# Designing a minibinder against fluoroacetyl-CoA thioesterase

The target is fluoroacetyl-CoA thioesterase from *Streptantibioticus cattleyicolor*, an enzyme that hydrolyses fluoroacetyl-CoA.

Its sequence is: MKDGMRVGERFTHDFVVPPHKTVRHLYPESPEFAEFPEVFATGFMVGLMEWACVRAMAPYLEPGEGSLGTAICVTHTAATPPGLTVTVTAELRSVEGRRLSWRVSAHDGVDEIGSGTHERAVIHLEKFNAKVRQKTPAG

The starting design is a 69-residue minibinder: MIKAISFREVDGKTEVQVDYLEKLPDGEEVERVANFPNAKRYPELAERIREAGNLGKLSVEEVLELLAQ

This is the structural model for those sequences.
């Protein structure tokens, strides 16, 4: 990972919630989710928070590097219908070797809808993919 | 159509990235990314985003033109 990331740096990512990021779309296999309100799903909010962190750190990755989430601890405290813009703010809290810790929050223009922490690890993509293949069932 | 907008402050400059869909003459839509390393007029865009409530209501051409100034 390249030098230059600063603790306290804030990154903002705005995203319009589309109709296919509501609860029923988390697992189309789930008949239970199909009965729930058409609101921005917590799992997609987590994914959006991850995306903000991924984009924030992208300029500091070396060729062949990527990152993966290793922890997420957030609350989701207000509902968001499709069509609203969600603003995620990601603030770098620490860098310890290849581990980054972030504070994340989200607002939908009406309410703060979620906040908490996210951790990511920088990985070497080819080495990591090789390790994952050891677990993959024979095709 | 605009899908996402990201920004950060770097050395006193506002760096902005815009994700959008461009419709080609044959009707195919292609994902595009535009980068603005010193978007001095980002505060005006931020206000338009708040007023619109929906990035999809913003014109791609107007957003890109504003950020390029």
């Amino acid at each position: 990972m390249k030098d230059g990331m600063r603790v306290g740096e804030r990154f903002t990512h705005d995203f319009v919630v589309p109709p296919h990021k509501t609860v029923r779309h988390l697992y189309p296999e789930s008949p239970e989710f199909a009965e729930f309100p058409e609101v921005f799903a917590t799992g997609f909010m987590v994914g959006l928070m991850e995306w903000a962190c991924v984009r924030a750190m992208a300029p500091y990755l070396e060729p062949g590097e990527g990152s993966l989430g290793t922890a997420i601890c957030v609350t989701h405290t207000a509902a968001t219908p499709p069509g609203l813009t969600v603003t995620v703010t990601a603030e770098l809290r620490s860098v310890e070797g290849r581990r980054l810790s972030w504070r994340v929050s989200a607002h939908d223009g009406v309410d703060e809808i979620g906040s908490g922490t996210h951790e990511r690890a920088v990985i070497h993509l080819e080495k990591f993919n090789a390790k994952v293949r050891q677990k993959t069932p024979a095709g | 159509m605009i899908k996402a907008i990201s920004f950060r402050e770097v050395d006193g400059k506002t760096e902005v990235q815009v994700d959008y869909l461009e419709k080609l003459p044959d009707g195919e839509e292609v994902e595009r990314v535009a980068n603005f390393p010193n978007a001095k007029r980002y505060p005006e865009l931020a206000e338009r985003i708040r007023e619109a409530g929906n990035l999809g209501k913003l014109s791609v051409e107007e957003v890109l033109e504003l950020l390029a100034q």

The target site centres on a strand running from Glu9 to Val16. Beside it lies a helical surface bearing Trp51, Arg55 and Ala56, with Gly83 and Thr85 toward one end of the site. It offers a mixture of backbone hydrogen-bonding groups, aromatic rings and charges.

All structures and binding effects described here are inferred by computation rather than measured. Each mutant is made from the best design so far, called the incumbent, and compared with it. The first incumbent is the starting design, which cannot be placed on the target with confidence.

## 1. Q17W and N54R

Q17W in the binder's second strand and N54R in a loop are together expected to enhance affinity greatly. The binder now has a defined position, with its Trp17 against the target's Phe11 and Arg55 and its Arg54 hydrogen-bonded to the backbone of target Gly83.

A broad indole ring suits both an aromatic neighbour and the flat face of an arginine, although this mutant alone cannot separate the two mutations. Both are carried forward.

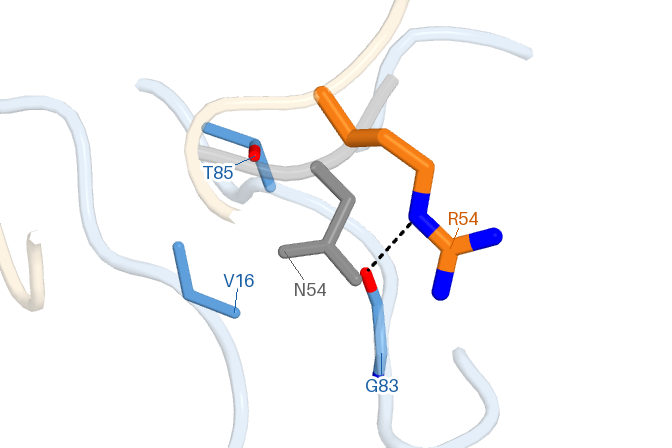
N54R near target Val16, Gly83 and Thr85, with the old side chain in gray, the new one in orange and target residues in blue. Only one of the repeated predictions is pictured each time, with dashes for its possible hydrogen bonds; a bond that most other predictions lack is treated as absent in the text.

## 2. F7K, W17I and E65S

This mutant combines F7K in the first strand, W17I in the second and E65S in the second helix, and is expected to reduce affinity. Binder Lys7 keeps the backbone hydrogen bond to target Thr12 but loses phenylalanine's packing there. Binder Ile17 reaches the target's Arg55 but not its Phe11, while position 65 has no steady contact either way.

The salt bridge from binder Asp11 to target Arg6 also disappears. Thinner packing is a plausible cause of the decline, and the incumbent stays.

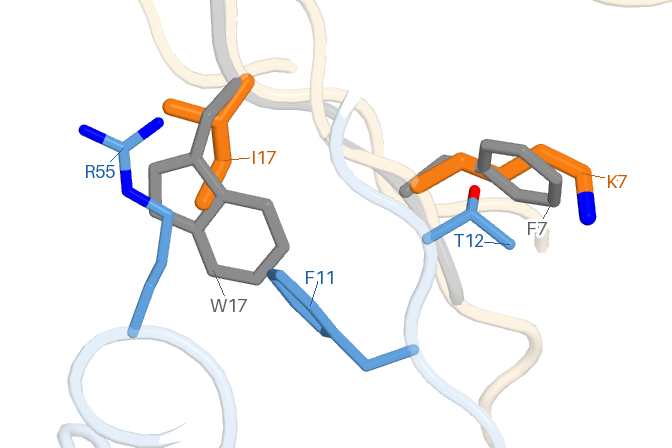
F7K and W17I beside target Phe11, Thr12 and Arg55.

## 3. R8I and D19E

R8I in the first strand, with D19E in the second, is expected to reduce affinity sharply. In the incumbent, Arg8 forms a salt bridge with target Glu9, lies against Phe11 and Ala56, and hydrogen-bonds to the Ala56 backbone. Binder Asp19 touches target Trp51 and pairs with Arg55.

Isoleucine cannot supply arginine's polar contacts, and glutamate holds its charge farther out than aspartate. Either could explain why the mutant has no reliable placement.

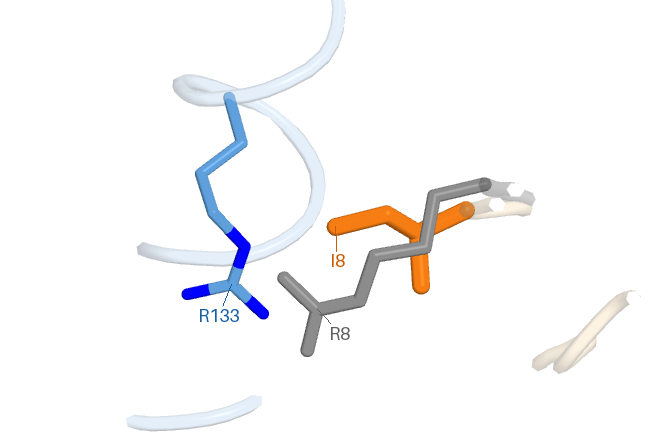
R8I near target Arg133, with the old binder overlaid on the new pose.

## 4. A4Y

On its own, A4Y in the first strand is expected to reduce affinity greatly. Binder Ala4 tucks its methyl group against target Phe15, and with tyrosine there the binding arrangement becomes uncertain. The likely reason is that this part of the interface has too little room for a large ring.

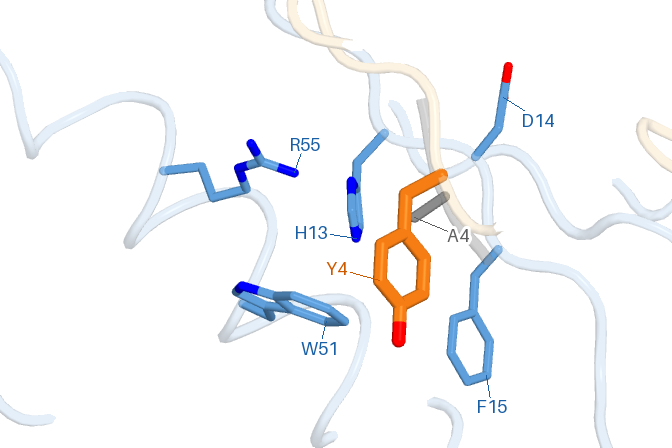
A4Y among target His13, Asp14, Phe15, Trp51 and Arg55.

## 5. I2G, I5N and S6L

Three first-strand mutations, I2G, I5N and S6L, are expected to reduce affinity steeply. The incumbent's Ile2 only grazes target Val16, and its Ile5 pairs backbone to backbone with target Asp14. Its Ser6 sits against the target's Phe11 while hydrogen-bonding to His13 and Arg55.

No convincing complex remains. Leucine lacks serine's hydroxyl, and glycine and asparagine are poorer strand formers than isoleucine, so the damage may have several sources.

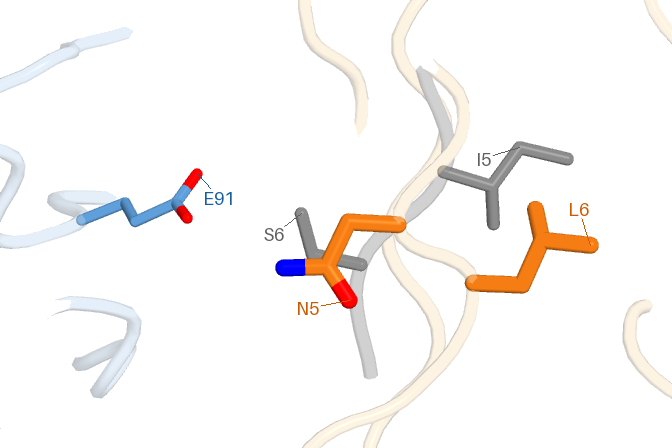
S6L and I5N with target Glu91, the old binder superimposed on the new pose.

## 6. W17I and R54N

Pairing W17I in the second strand with the loop reversion R54N is expected to leave affinity about the same. Binder Ile17 again keeps target Arg55 and loses Phe11, while binder Asn54 bonds to the target's Gly83 backbone just as arginine does.

Elsewhere, binder Ala4 gains contact with target Trp51 and binder Arg8 bonds to the target's Arg55 backbone, but binder Asp11 loses its salt bridge. Gains and losses may cancel, and the incumbent is retained.

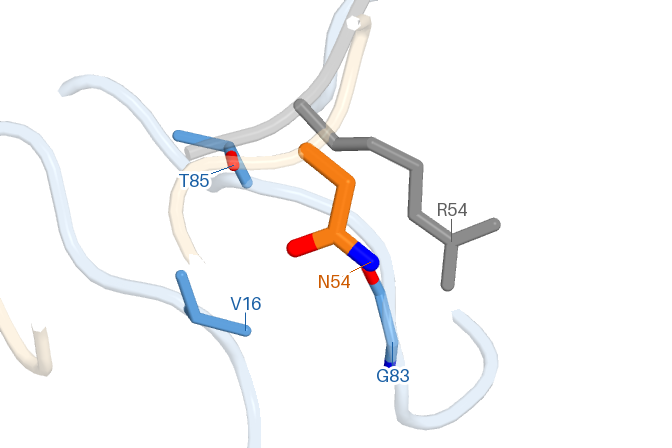
R54N beside target Val16, Gly83 and Thr85.

## 7. R8K and D19E

The strand mutations R8K and D19E both preserve charge, yet are expected to reduce affinity greatly. The binder loses its defined position, leaving no dependable counterpart to the salt bridges with target Glu9 and Arg55.

Charge alone seems insufficient at one or both positions. Lysine lacks arginine's flat array of hydrogen-bond donors, and glutamate may overreach. Since D19E also appears in mutant 3, it could account for both results.

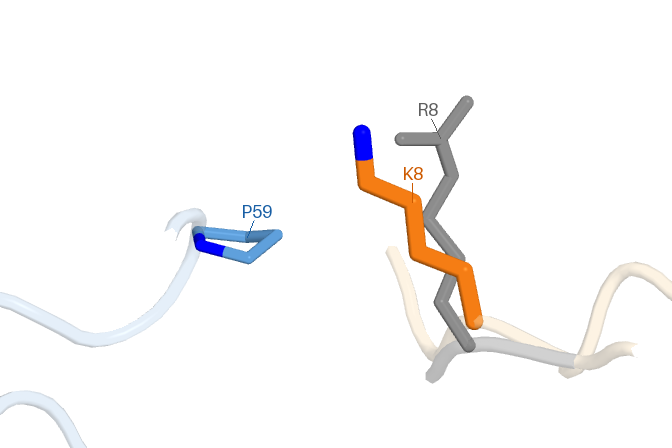
R8K near target Pro59, with the old binder laid over the new pose.

## 8. R54N

Made alone, the loop mutation R54N is expected to enhance affinity, and this mutant becomes the incumbent. Both residues hydrogen-bond to the backbone of target Gly83, so the contacts do not explain the gain.

The design now differs from the start only by Q17W, which assigns the first mutant's improvement to tryptophan. The comparison also suggests that W17I carries a cost in mutant 6, offsetting the benefit of asparagine.

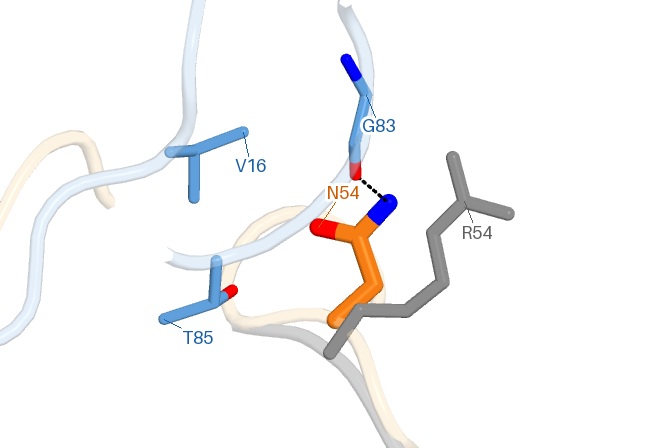
R54N with target Val16, Gly83 and Thr85 around it.

## 9. F7K, R8K and D11Y

F7K and R8K in the first strand, plus D11Y in the following loop, are expected to reduce affinity severely. They alter the binder's Phe7, which rests on target Thr12, its Arg8, which engages target Glu9, Phe11 and Ala56, and its Asp11, which pairs with target Arg6.

The mutant cannot be positioned reliably. Replacing Arg8 again accompanies a large loss, this time without D19E, though the other mutations may share the blame.

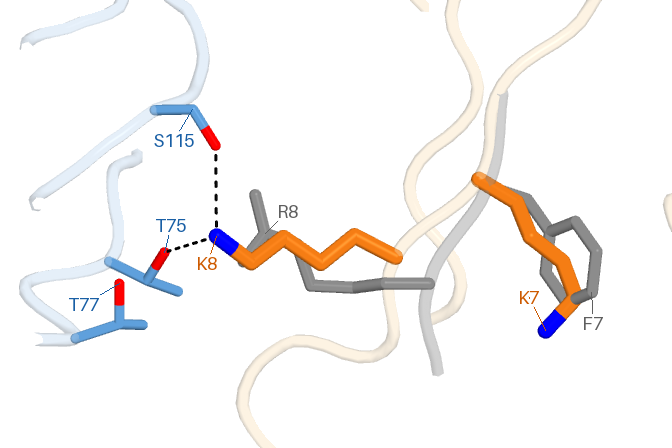
R8K and F7K with target Thr75, Thr77 and Ser115, the old binder overlaid on the new pose.

## 10. W17D, I49V and N54S

Combining W17D in the second strand, I49V in the first helix and N54S in the loop is expected to reduce affinity greatly, and leaves the binding mode unresolved. In the incumbent, Ile49 merely brushes target Asp14, and Asn54 bonds to target Gly83.

W17D is the most drastic change chemically, since a small carboxylate cannot cover target Phe11 and Arg55 as an indole does. That makes it a reasonable suspect, although it is not tested alone.

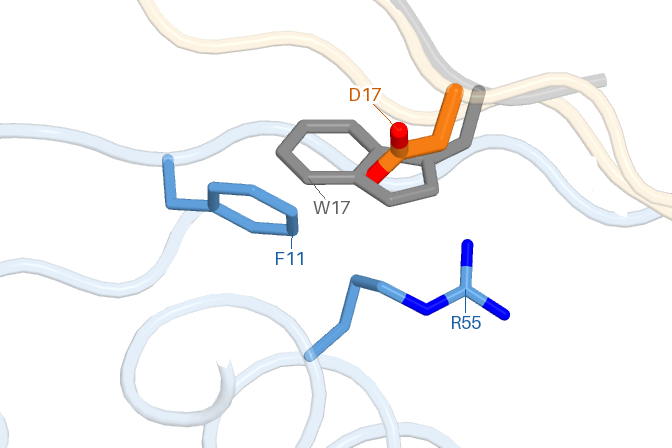
W17D next to target Phe11 and Arg55.

## 11. F7Y, W17Q and N54S

The strand mutations F7Y and W17Q, with N54S in the loop, are expected to reduce affinity sharply. Binder Tyr7 preserves both the backbone bond and the packing with target Thr12, and binder Ser54 still bonds to target Gly83. Binder Gln17, however, touches target Arg55 without reaching Phe11.

Binder Asp19 also loses contact with target Trp51, and binder Asp11 loses its salt bridge, although Arg8 gains a bond to the target's Arg55 backbone. Poorer coverage of the target's aromatic residues may drive the loss.

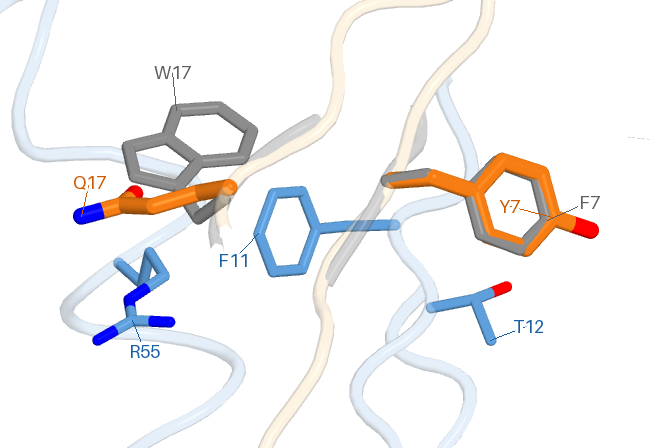
F7Y and W17Q alongside target Phe11, Thr12 and Arg55.

## 12. F7E

The single first-strand mutation F7E is expected to reduce affinity greatly. Binder Phe7 both hydrogen-bonds through its backbone to target Thr12 and lies against it, whereas the glutamate mutant has no trustworthy placement.

Glutamate has the same backbone groups, so the side chain evidently matters. Lost packing, weaker strand preference or an unfavorable charge could each contribute.

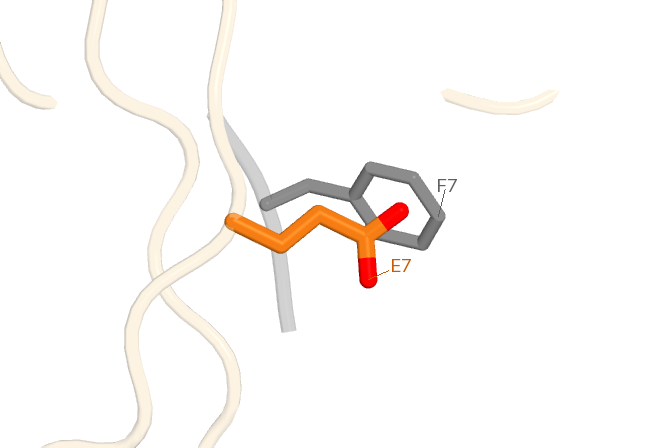
F7E with the old binder overlaid on the new pose and no target residue near enough to draw.

## 13. F7K, W17I and N54S

Together, F7K and W17I in the strands and N54S in the loop are expected to reduce affinity. As in mutant 2, binder Lys7 keeps only its backbone bond to target Thr12, and binder Ile17 gives up target Phe11. Binder Ser54 maintains the bond to target Gly83.

New contacts form from binder Ala4 to target Trp51, and from binder Arg8 to target Pro59 and the Arg55 backbone. They apparently fail to make up for the lost packing.

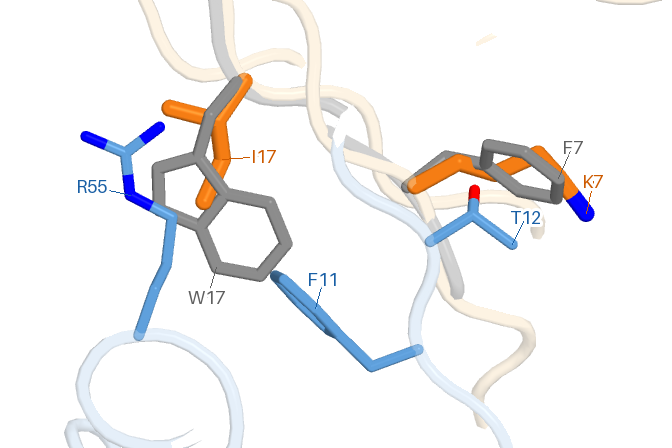
F7K and W17I shown with target Phe11, Thr12 and Arg55.

## 14. I5K, F7L and L55H

I5K and F7L in the first strand, joined by L55H in the loop, are expected to reduce affinity steeply. The incumbent's Ile5 and Phe7 pair with target Asp14 and Thr12. Its Leu55 nestles against target Asp14, Val16 and Thr85, and bonds to Thr85 through its own backbone.

No well-defined complex emerges. Histidine may be too polar for leucine's niche, but disruption of the strand is also possible.

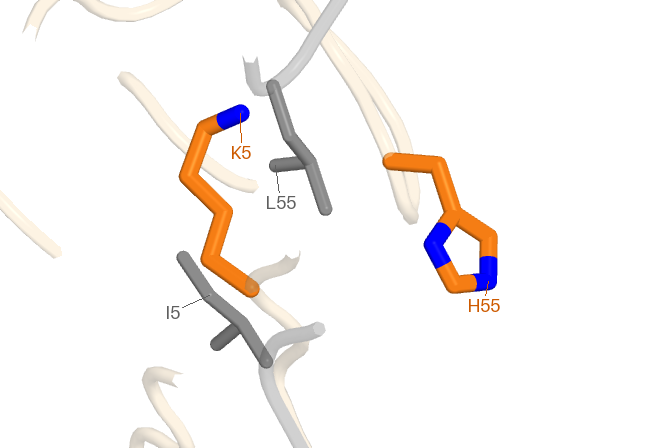
L55H and I5K, with the old binder superimposed on the new pose and no target residue within drawing range.

## 15. K3F, F7D and D11R

With K3F and F7D in the first strand and D11R in the next loop, affinity is expected to stay roughly level, so the incumbent remains. Binder Phe3 keeps the backbone bond to target Val16 and adds packing against Phe15. Binder Asp7 retains only the backbone bond to target Thr12, and binder Arg11 puts a like charge near target Arg6 in place of a salt bridge.

Binder Asp19 also loses target Trp51, and binder Leu55 its bond to target Thr85. The new aromatic contact may offset these costs. Despite the F7E result, an acidic residue at position 7 can be tolerated in this combination.

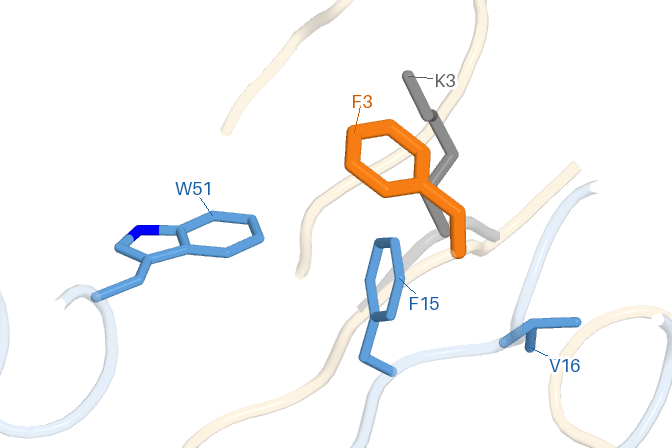
K3F beside target Phe15, Val16 and Trp51.

## 16. I2Y, S6Q and V10Q

The first-strand trio I2Y, S6Q and V10Q is expected to reduce affinity greatly, with the binder's position becoming uncertain. Its Ile2 makes only glancing contact with target Val16, as does its Val10 with target Arg6 and Glu9.

Binder Ser6 is more closely engaged, and glutamine may be too long to reproduce its bonds to target His13 and Arg55. As in mutant 5, the accompanying mutations prevent a firm assignment.

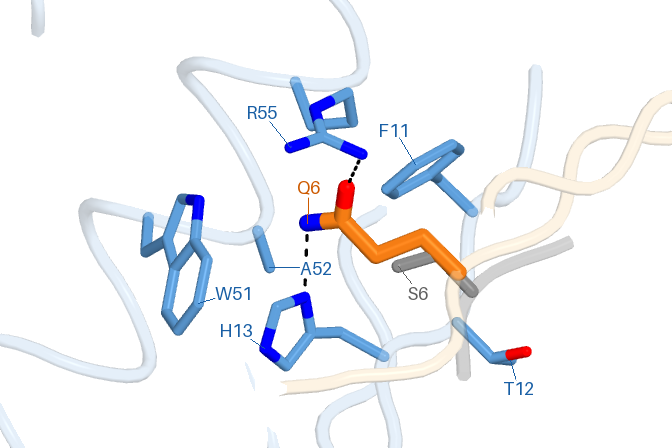
S6Q among target Phe11, Thr12, His13, Trp51, Ala52 and Arg55.

## 17. I5L, F7Y and W17I

I5L and F7Y in the first strand, with W17I in the second, are expected to enhance affinity, and all three enter the incumbent. Binder Leu5 and Tyr7 preserve the contacts with target Asp14 and Thr12, while binder Ile17 keeps target Arg55 and loses Phe11.

New hydrogen bonds link binder Arg8 to the target's Arg55 backbone and binder Asn54 to target Thr85. Binder Asp11 loses its salt bridge, and binder Leu55 its contact with target Asp14. These exchanges do not clearly explain the gain. Given the earlier apparent cost of W17I, the benefit may come from I5L, F7Y or the combination.

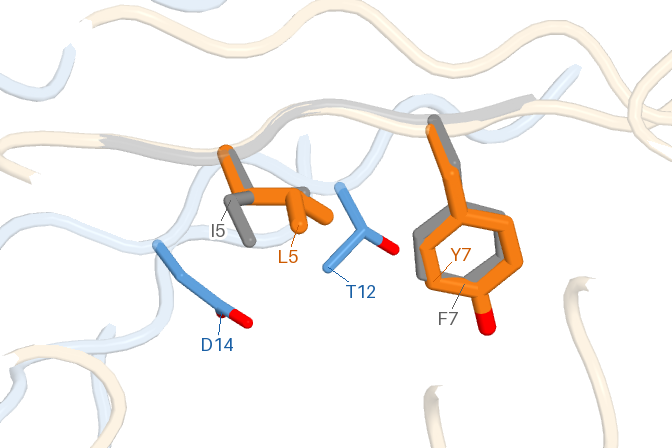
I5L and F7Y opposite target Thr12 and Asp14.

## 18. K3L, N35R and A46R

K3L in the first strand, N35R in the third and A46R in the first helix are expected to enhance affinity, and all are kept. Binder Leu3 maintains the backbone bond to target Val16, and position 35 has no steady contact before or after.

Binder Arg46 forms a salt bridge with target Asp14, where alanine has no lasting contact. This is the most visible candidate for the gain, though it is not isolated. Meanwhile, hydrogen bonds are lost from binder Arg8 to the target's Arg55 backbone and from binder Leu55 to target Thr85.

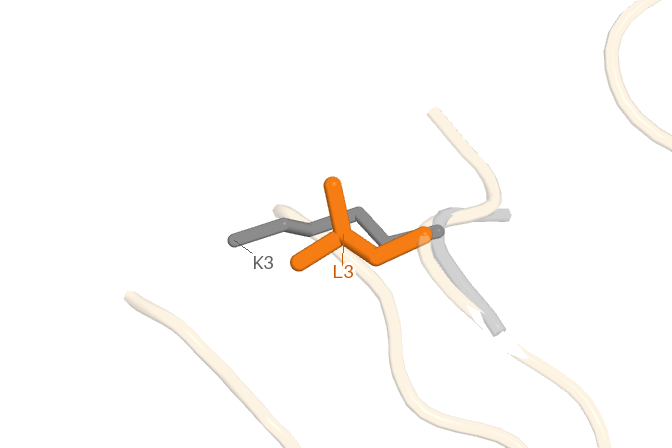
K3L, with no target residue close enough to appear.

## The resulting design

Mutant 18 is the best design overall. It differs from the start by K3L, I5L, F7Y, Q17I, N35R and A46R, which together are expected to enhance affinity greatly and give a confidently predicted interface.

Its sequence is: MILALSYREVDGKTEVIVDYLEKLPDGEEVERVARFPNAKRYPELRERIREAGNLGKLSVEEVLELLAQ

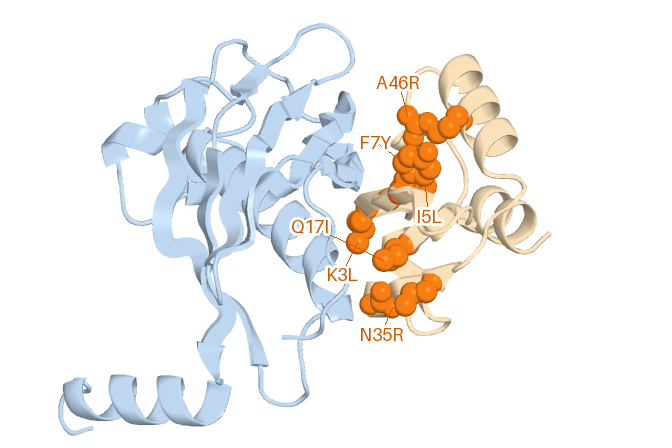
The whole final complex, with the target in pale blue, the binder in pale orange and side chains that differ from the start as orange spheres.

## What this target wants from a binder

The predictions favor a binder strand that pairs with the target's own, with positions 3, 5 and 7 making backbone bonds to target Val16, Asp14 and Thr12. Leucine serves at 3 and 5, and an aromatic ring at 7 adds packing. Alternating with these, the favored binder residues are a small Ala4 against target Phe15 and Trp51, Ser6 bonding to target His13 and Arg55, and Arg8 spanning target Glu9, Phe11 and Ala56.

In the second strand, the predictions favor tryptophan or, in a suitable background, isoleucine at 17, and aspartate at 19, both meeting target Arg55. Binder Arg46 complements target Asp14, binder Asn54 bonds to target Gly83 and Thr85, and binder Leu55 covers target Val16. The salt bridge to target Arg6 appears dispensable.

The clearest things to avoid are tyrosine at 4 and glutamate at 7, each predicted to be very costly alone. Replacing the binder's Ser6, Arg8, Asp19 or Leu55, or putting a polar residue at 17, also looks unfavorable, although most of that evidence comes from combined mutations.